The target is a DUF1488 family protein from Bordetella.

Target sequence: MFDETARFSPNPKGVAFAFDDRGGDPCVGWVSVDALAELMGKDLSQSEALAAYEKHFCRIHAIVERKISVSQGSRVFVEDLFGA

Starting minibinder: MSEEEIKEEVQFLTDMLLFLAEVAVKKAENEVANMSEEEVEQFMENVMNSKAVQRLMKEVKEVADDEELFRDIKKAIYEKMELVIKEIKRKKQ

Structure prediction before any mutation:
């Protein structure tokens, strides 16, 4: 089964991902390694960044949906974890 | 934005578009394997017209409003889809 809907993206360092939004429309986003590290409370290797994304994808997807709705792109940075 | 930052941003957005194209084709792997050439062309057009592709292309335009660039990126997206589709058909034969 193909389930590669996330991959490490090295420049800038982050995880690129794809998902369907609540309306069933395809979305793509990216979350920085720094943001993932903040969520996990530690520095992350490449494989750990992918695992951190999988652990926190619901929160990360919700941020992407919000940012798309206000035309702020689909990238998640550390500051996006703390809200508005 | 410096010219180097613009180039990096365009490259990032292009990579995201290519990733999206790959995912879209692979999610439809079973259908794609059985498509005629005409059906493949329609499928690729549908991906190009999707909201997700349109949003990313708009981000490119906001960074660099260059029609030759837009044409080159669209060509790259079609080429990526064609490569993935050919691989799917090869593996299913």

Every structure here is computed, and every binding outcome is inferred from those models rather than measured.

## Trial 1

In the starting design, the first baseline, binder M16 in helix 1 lies against target A16, V28 and G29. What is the expected effect of M to Q at position 16?

Prediction: Binding likely improves, and this becomes the baseline. Q16 keeps the V28 contact and hydrogen-bonds to the G29 backbone. Glutamine probably helps by combining methionine's reach with a polar tip.

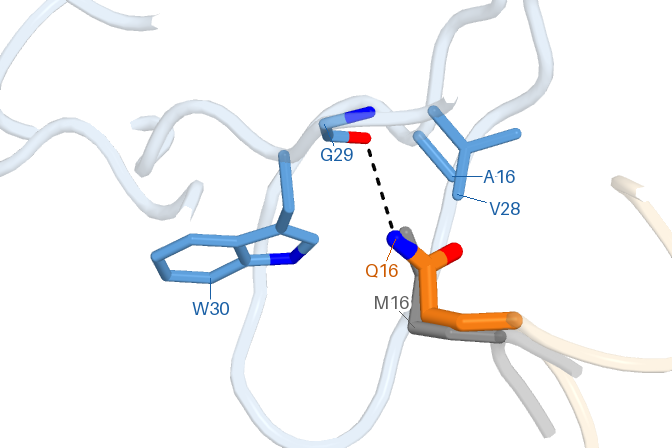
M to Q at position 16 beside target A16, V28, G29 and W30, with the old side chain gray, the new one orange and target residues blue. Each close-up shows one of several predicted models, with close polar atoms joined by dashes; the text follows the consensus of the predictions, so the two can differ.

## Trial 2

Binder K26 grazes target E4, while in helix 3, R55 rests against target I68 and L56 brushes target V28. Is the binder worse after K to R at position 26, R to D at 55 and L to Q at 56?

Prediction: Yes, modelled binding is worse, so the baseline stays. None of the new residues holds a target contact, and binder E59 loses its salt bridge to target R75. Weaker anchoring of helix 3 may be responsible.

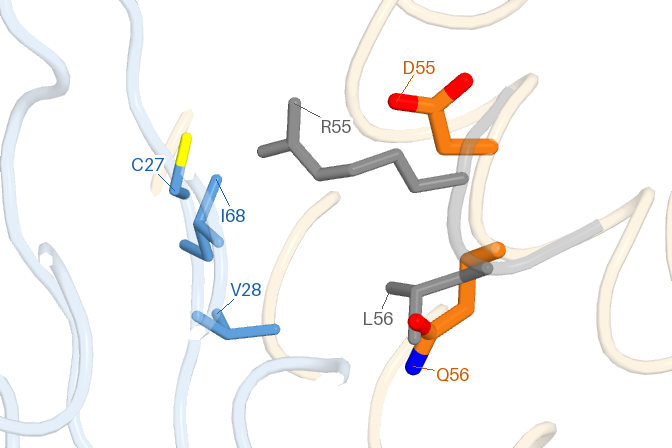
R to D at position 55 and L to Q at 56, near target C27, V28 and I68.

## Trial 3

Binder Q16 touches target V28 and bonds to the G29 backbone. Does Q to N at position 16 favour or disfavour binding?

Prediction: It strongly disfavours predicted binding and is dropped. The binder cannot be placed reliably, so its contacts are unknown. Asparagine is one carbon shorter, and its amide may fall short of the backbone.

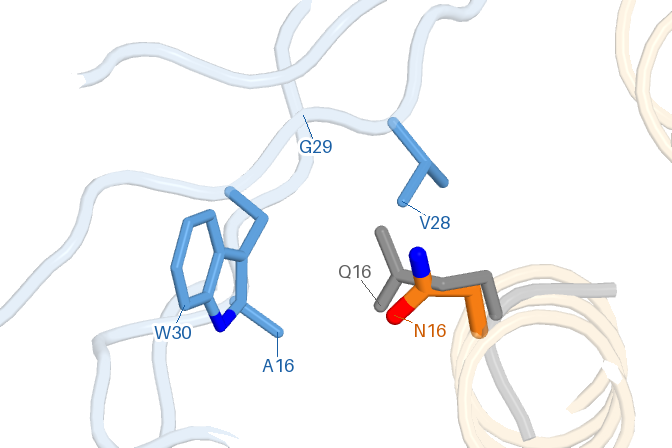
Q to N at position 16, near target A16, V28, G29 and W30.

## Trial 4

Binder K27 forms a salt bridge with target D20, hydrogen-bonds to the G24 backbone and touches P26. How should Y compare, after K to Y at position 27?

Prediction: Binding is likely comparable, and K27 stays. Tyrosine keeps only the P26 contact, suggesting that the polar links are dispensable or that the ring compensates for them.

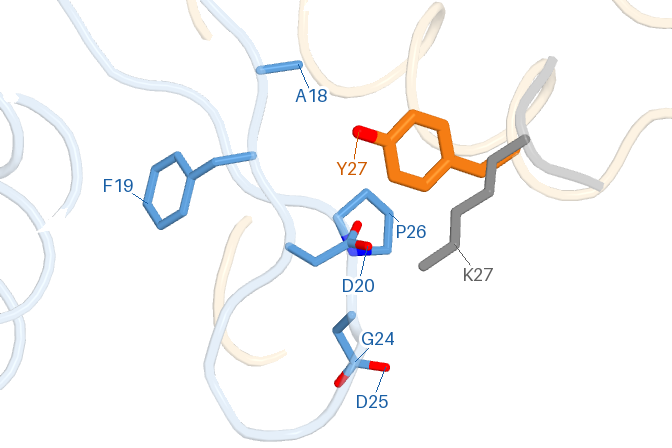
K to Y at position 27, near target D20, G24 and P26.

## Trial 5

Binder Q11, in helix 1, has no stable target contact. Does Q to E at position 11 make a worse binder?

Prediction: No, computed binding is about the same, and Q11 stays. The added charge finds no partner on the target.

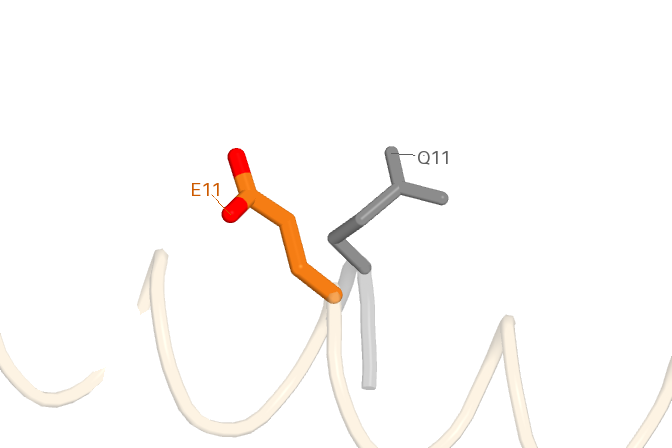
Q to E at position 11, with no target residue close enough to draw.

## Trial 6

Binder I6 and A21 in helix 1 and I77 in helix 4 make no lasting target contact. Do I to K at position 6, A to G at 21 and I to V at 77 favour or disfavour binding?

Prediction: Together they favour modelled binding, and all three join the baseline. The new residues also stay off the target, so contacts do not explain the gain, and no single substitution can be credited.

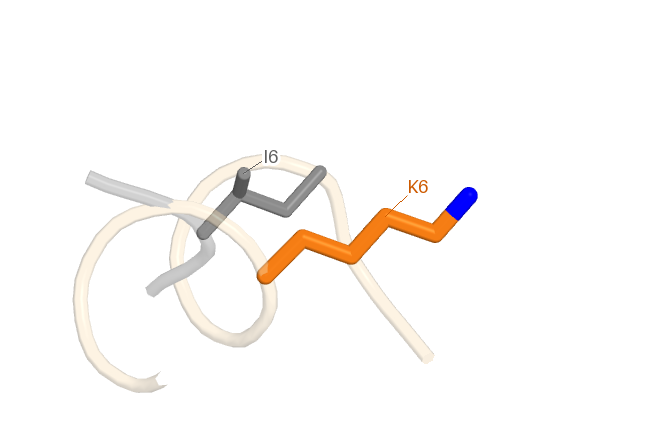
I to K at position 6, with no target residue in range.

## Trial 7

Binder E41, in helix 2, does not engage the target. What is expected from E to K at position 41?

Prediction: Binding likely matches the baseline, which is retained. K41 is also out of contact, probably why reversing the charge matters little.

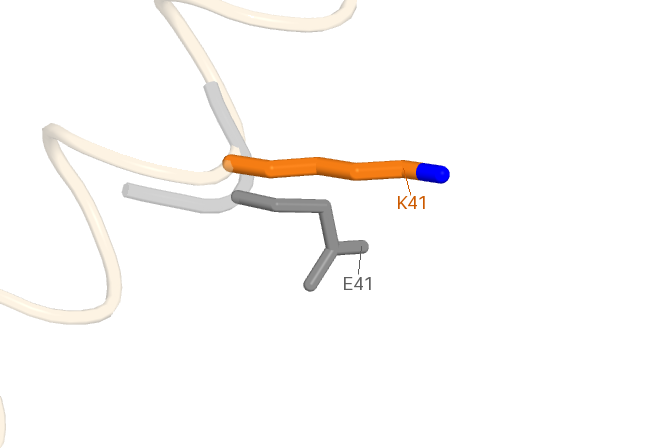
E to K at position 41, with no target residue nearby.

## Trial 8

Binder N49, also in helix 2, has no regular partner on the target. Is binding worse after N to K at position 49?

Prediction: No, it is expected to be about the same. Lysine gains no contact, and N49 stays.

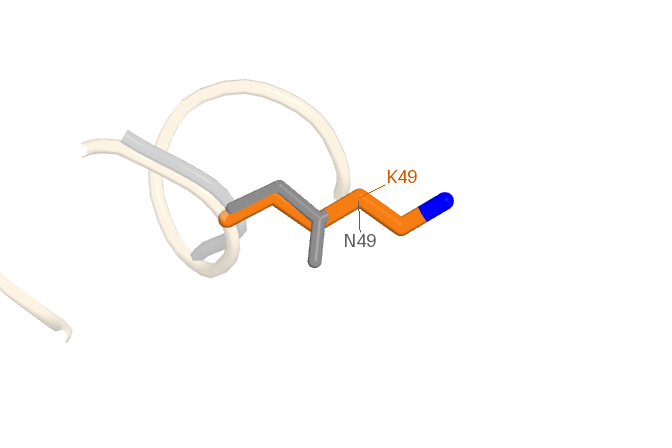
N to K at position 49, with no target residue close enough to show.

## Trial 9

Binder S50 sits in the loop between helices 2 and 3, without a persistent target contact. Does S to K at position 50 favour or disfavour binding?

Prediction: It disfavours computed binding and is dropped. K50 reaches target P26, an added contact that does not explain the loss. The loop may accommodate a small residue better.

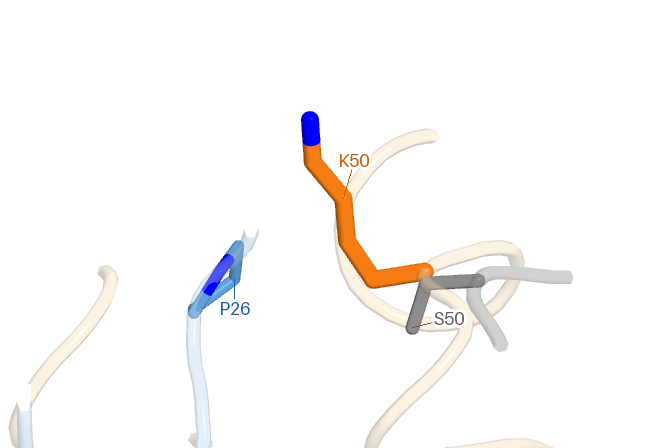
S to K at position 50, beside target P26.

## Trial 10

Binder E9 pairs with target R75, binder F12 lies against target W30 and R75, and binder K27 engages target D20, G24 and P26. What should follow from E to T at position 9, F to Y at 12 and K to R at 27?

Prediction: Binding is likely much impaired, so the baseline stands. T9 only grazes R75, R27 keeps only the D20 bridge, and binder F19 and L20 lose contacts along target P26 to V28. These losses apparently outweigh a new hydrogen bond from Y12 to target S74 and a salt bridge from binder K51 to target D25.

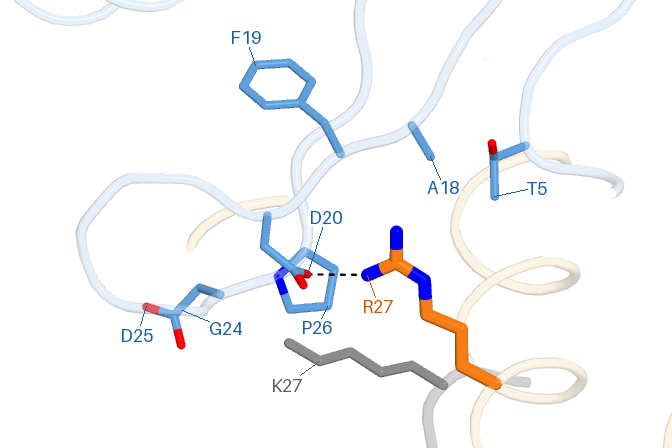
K to R at position 27, near target D20, G24, D25 and P26.

## Trial 11

Binder F12 meets target W30 and R75, binder F19 covers target R7, A16, F17, A18 and V28, and binder E22 forms a salt bridge with R7. Is the binder worse after F to I at position 12, F to Y at 19 and E to R at 22?

Prediction: Yes, predicted binding is far worse, and the set is dropped. I12 and Y19 keep the old contacts and add others, including a hydrogen bond from Y19 to the target's T5 backbone, but R22 loses the bridge. A positive charge near R7 is a plausible cause, though it is not tested alone.

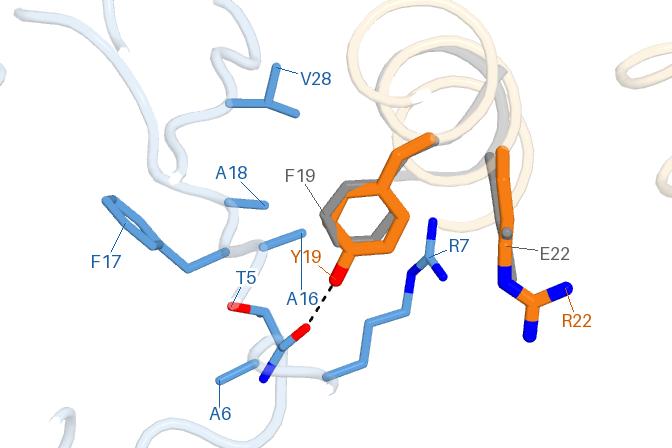
F to Y at position 19 and E to R at 22, near target T5, R7, A18 and V28.

## Trial 12

Binder K51 in helix 3 and K74 and Y78 in helix 4 lack stable target contacts. Do K to A at position 51, K to G at 74 and Y to E at 78 favour or disfavour binding?

Prediction: They do neither in the model, and the baseline stays. The replacements likewise remain off the interface.

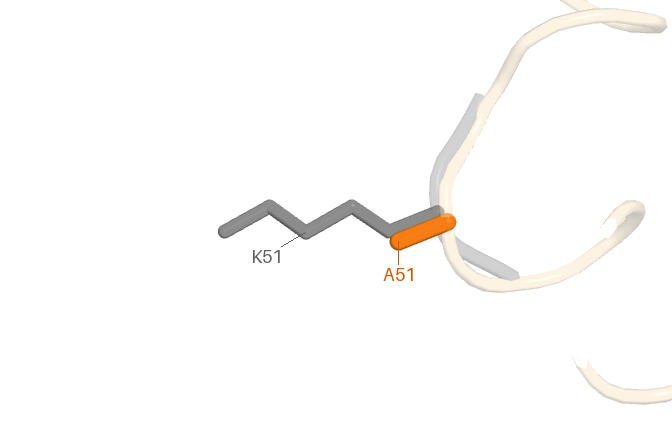
K to A at position 51, with no target residue in range.

## Trial 13

Binder Q16 contacts target V28 and the G29 backbone. What is the expected outcome of Q to L at position 16?

Prediction: Binding is likely much impaired, so Q16 stays. Leucine touches target W30 instead, and its side chain cannot hydrogen-bond. Since asparagine also fares badly, this site seems to need both length and a polar tip.

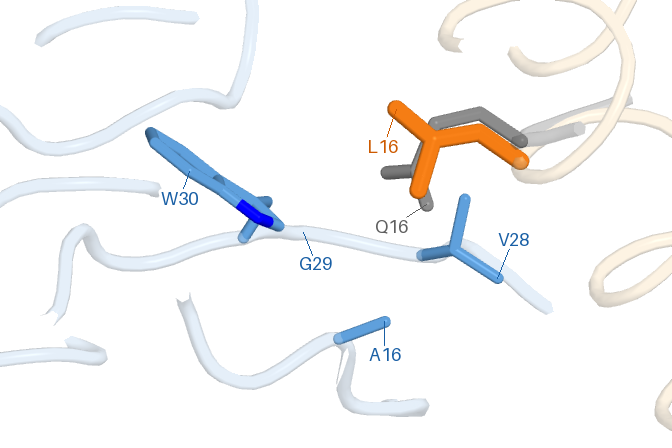
Q to L at position 16, near target A16, V28, G29 and W30.

## Trial 14

Binder E9 pairs with target R75, binder F19 covers the target strands around A18, and binder L56 skims target V28 and S74. Is binding worse after E to D at position 9, F to L at 19 and L to H at 56?

Prediction: Yes, it is computed to be far worse, and the baseline holds. D9 and L19 keep the same partners, and H56 settles against V28. However, binder Q16 trades its bond to target G29 for one to S74, and binder L20 and A52 leave target C27. This shift may explain the loss, but cannot be assigned to one substitution.

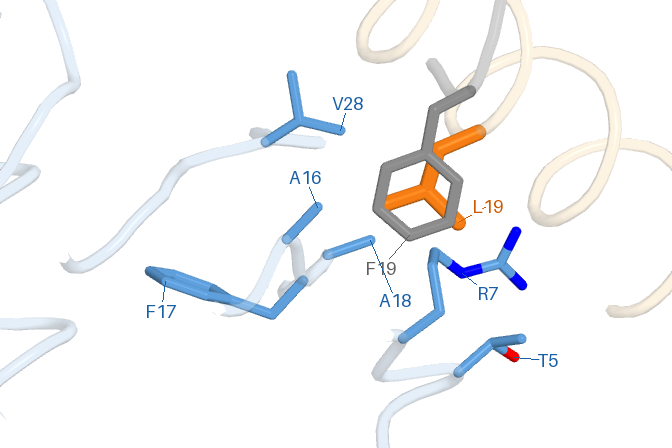
F to L at position 19, near target R7, A16, F17, A18 and V28.

## Trial 15

Binder K92 lies at the end of helix 4, clear of the target. Does K to A at position 92 favour or disfavour binding?

Prediction: It is expected to do neither, and K92 stays. Alanine makes no contact either.

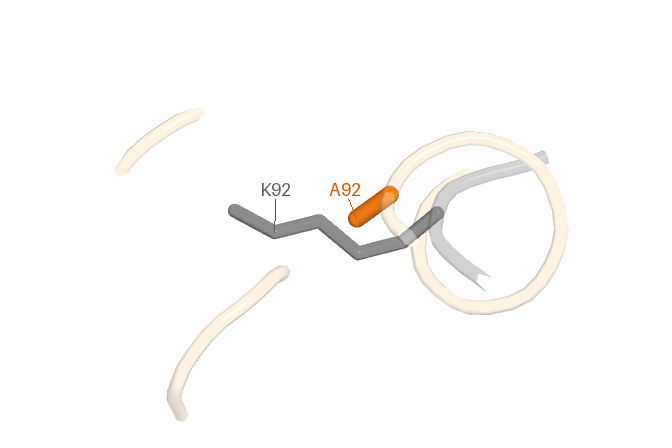
K to A at position 92, with no target residue nearby.

## Trial 16

Binder V25, in helix 1, holds no target contact. How should the design fare after V to A at position 25?

Prediction: Binding is likely comparable, and V25 stays. A25 remains off the target, while binder F12 picks up target P12 without evident benefit.

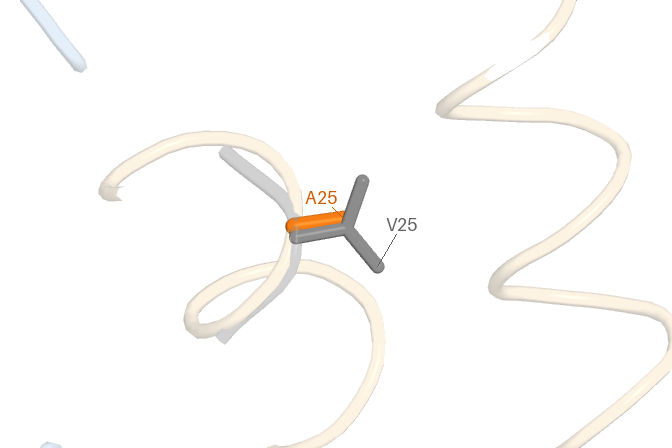
V to A at position 25, with no target residue close enough to draw.

## Trial 17

Binder F12 meets target W30 and R75, binder L20 lies along target P26, C27 and V28, and binder L56 brushes target V28 and S74. Is the binder worse after F to L at position 12, L to F at 20 and L to N at 56?

Prediction: Yes, modelled binding is far worse, and the set is dropped. L12 adds target P12 and N56 stays marginal, but binder F20 and A52 lose C27, and binder Q16 and F19 lose V28. The bulkier F20 may lift the helix off this strand, although losing the ring at position 12 could also matter.

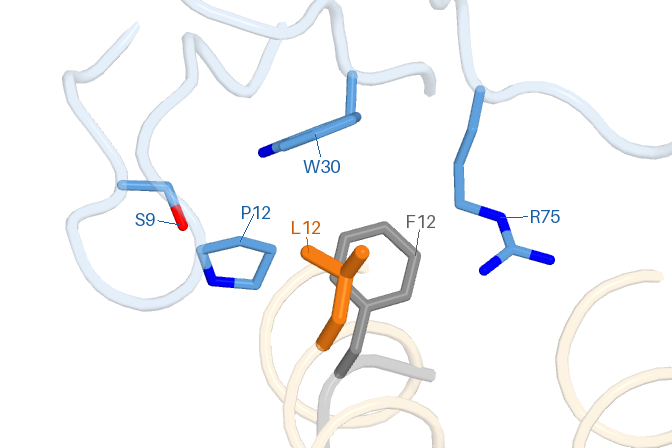
F to L at position 12, near target P12, W30 and R75.

## The final design

The best predicted binder comes from trial 6. It carries M to Q at position 16, I to K at 6, A to G at 21 and I to V at 77.

Final sequence: MSEEEKKEEVQFLTDQLLFLGEVAVKKAENEVANMSEEEVEQFMENVMNSKAVQRLMKEVKEVADDEELFRDIKKAVYEKMELVIKEIKRKKQ

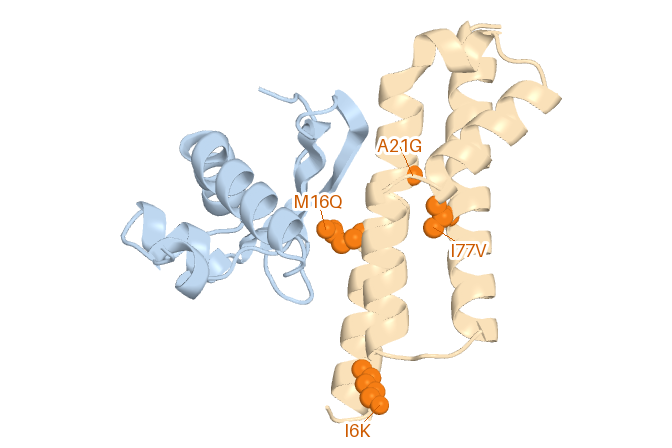
The final complex, with the target pale blue, the binder pale orange and side chains that differ from the start as orange spheres.

## What this target wants

The predictions favour a binder helix laid across the target's strands. The clearest preference is glutamine at position 16, long enough to hydrogen-bond to the target's G29 backbone. Hydrophobic binder residues surround it: F12 against target W30 and R75, F19 over target A16 to A18, L20 along target P26 to V28, and V23 on target A18. Keeping F12, F19 and L20 looks safest, though they are only changed alongside other residues.

Salt bridges flank this core, from binder E9 and E59 to target R75 and from binder E22 to target R7, suggesting a preference for acidic side chains there. Binder K27 pairs with target D20, but tyrosine is tolerated. Binder A52 and R55 add support at target C27 and I68.

The models argue against asparagine or leucine at binder position 16, lysine at 50, and combinations that reverse the charge at 22 or 55 or loosen the hold on target P26 to G29. Extra contacts alone do not ensure better predicted binding.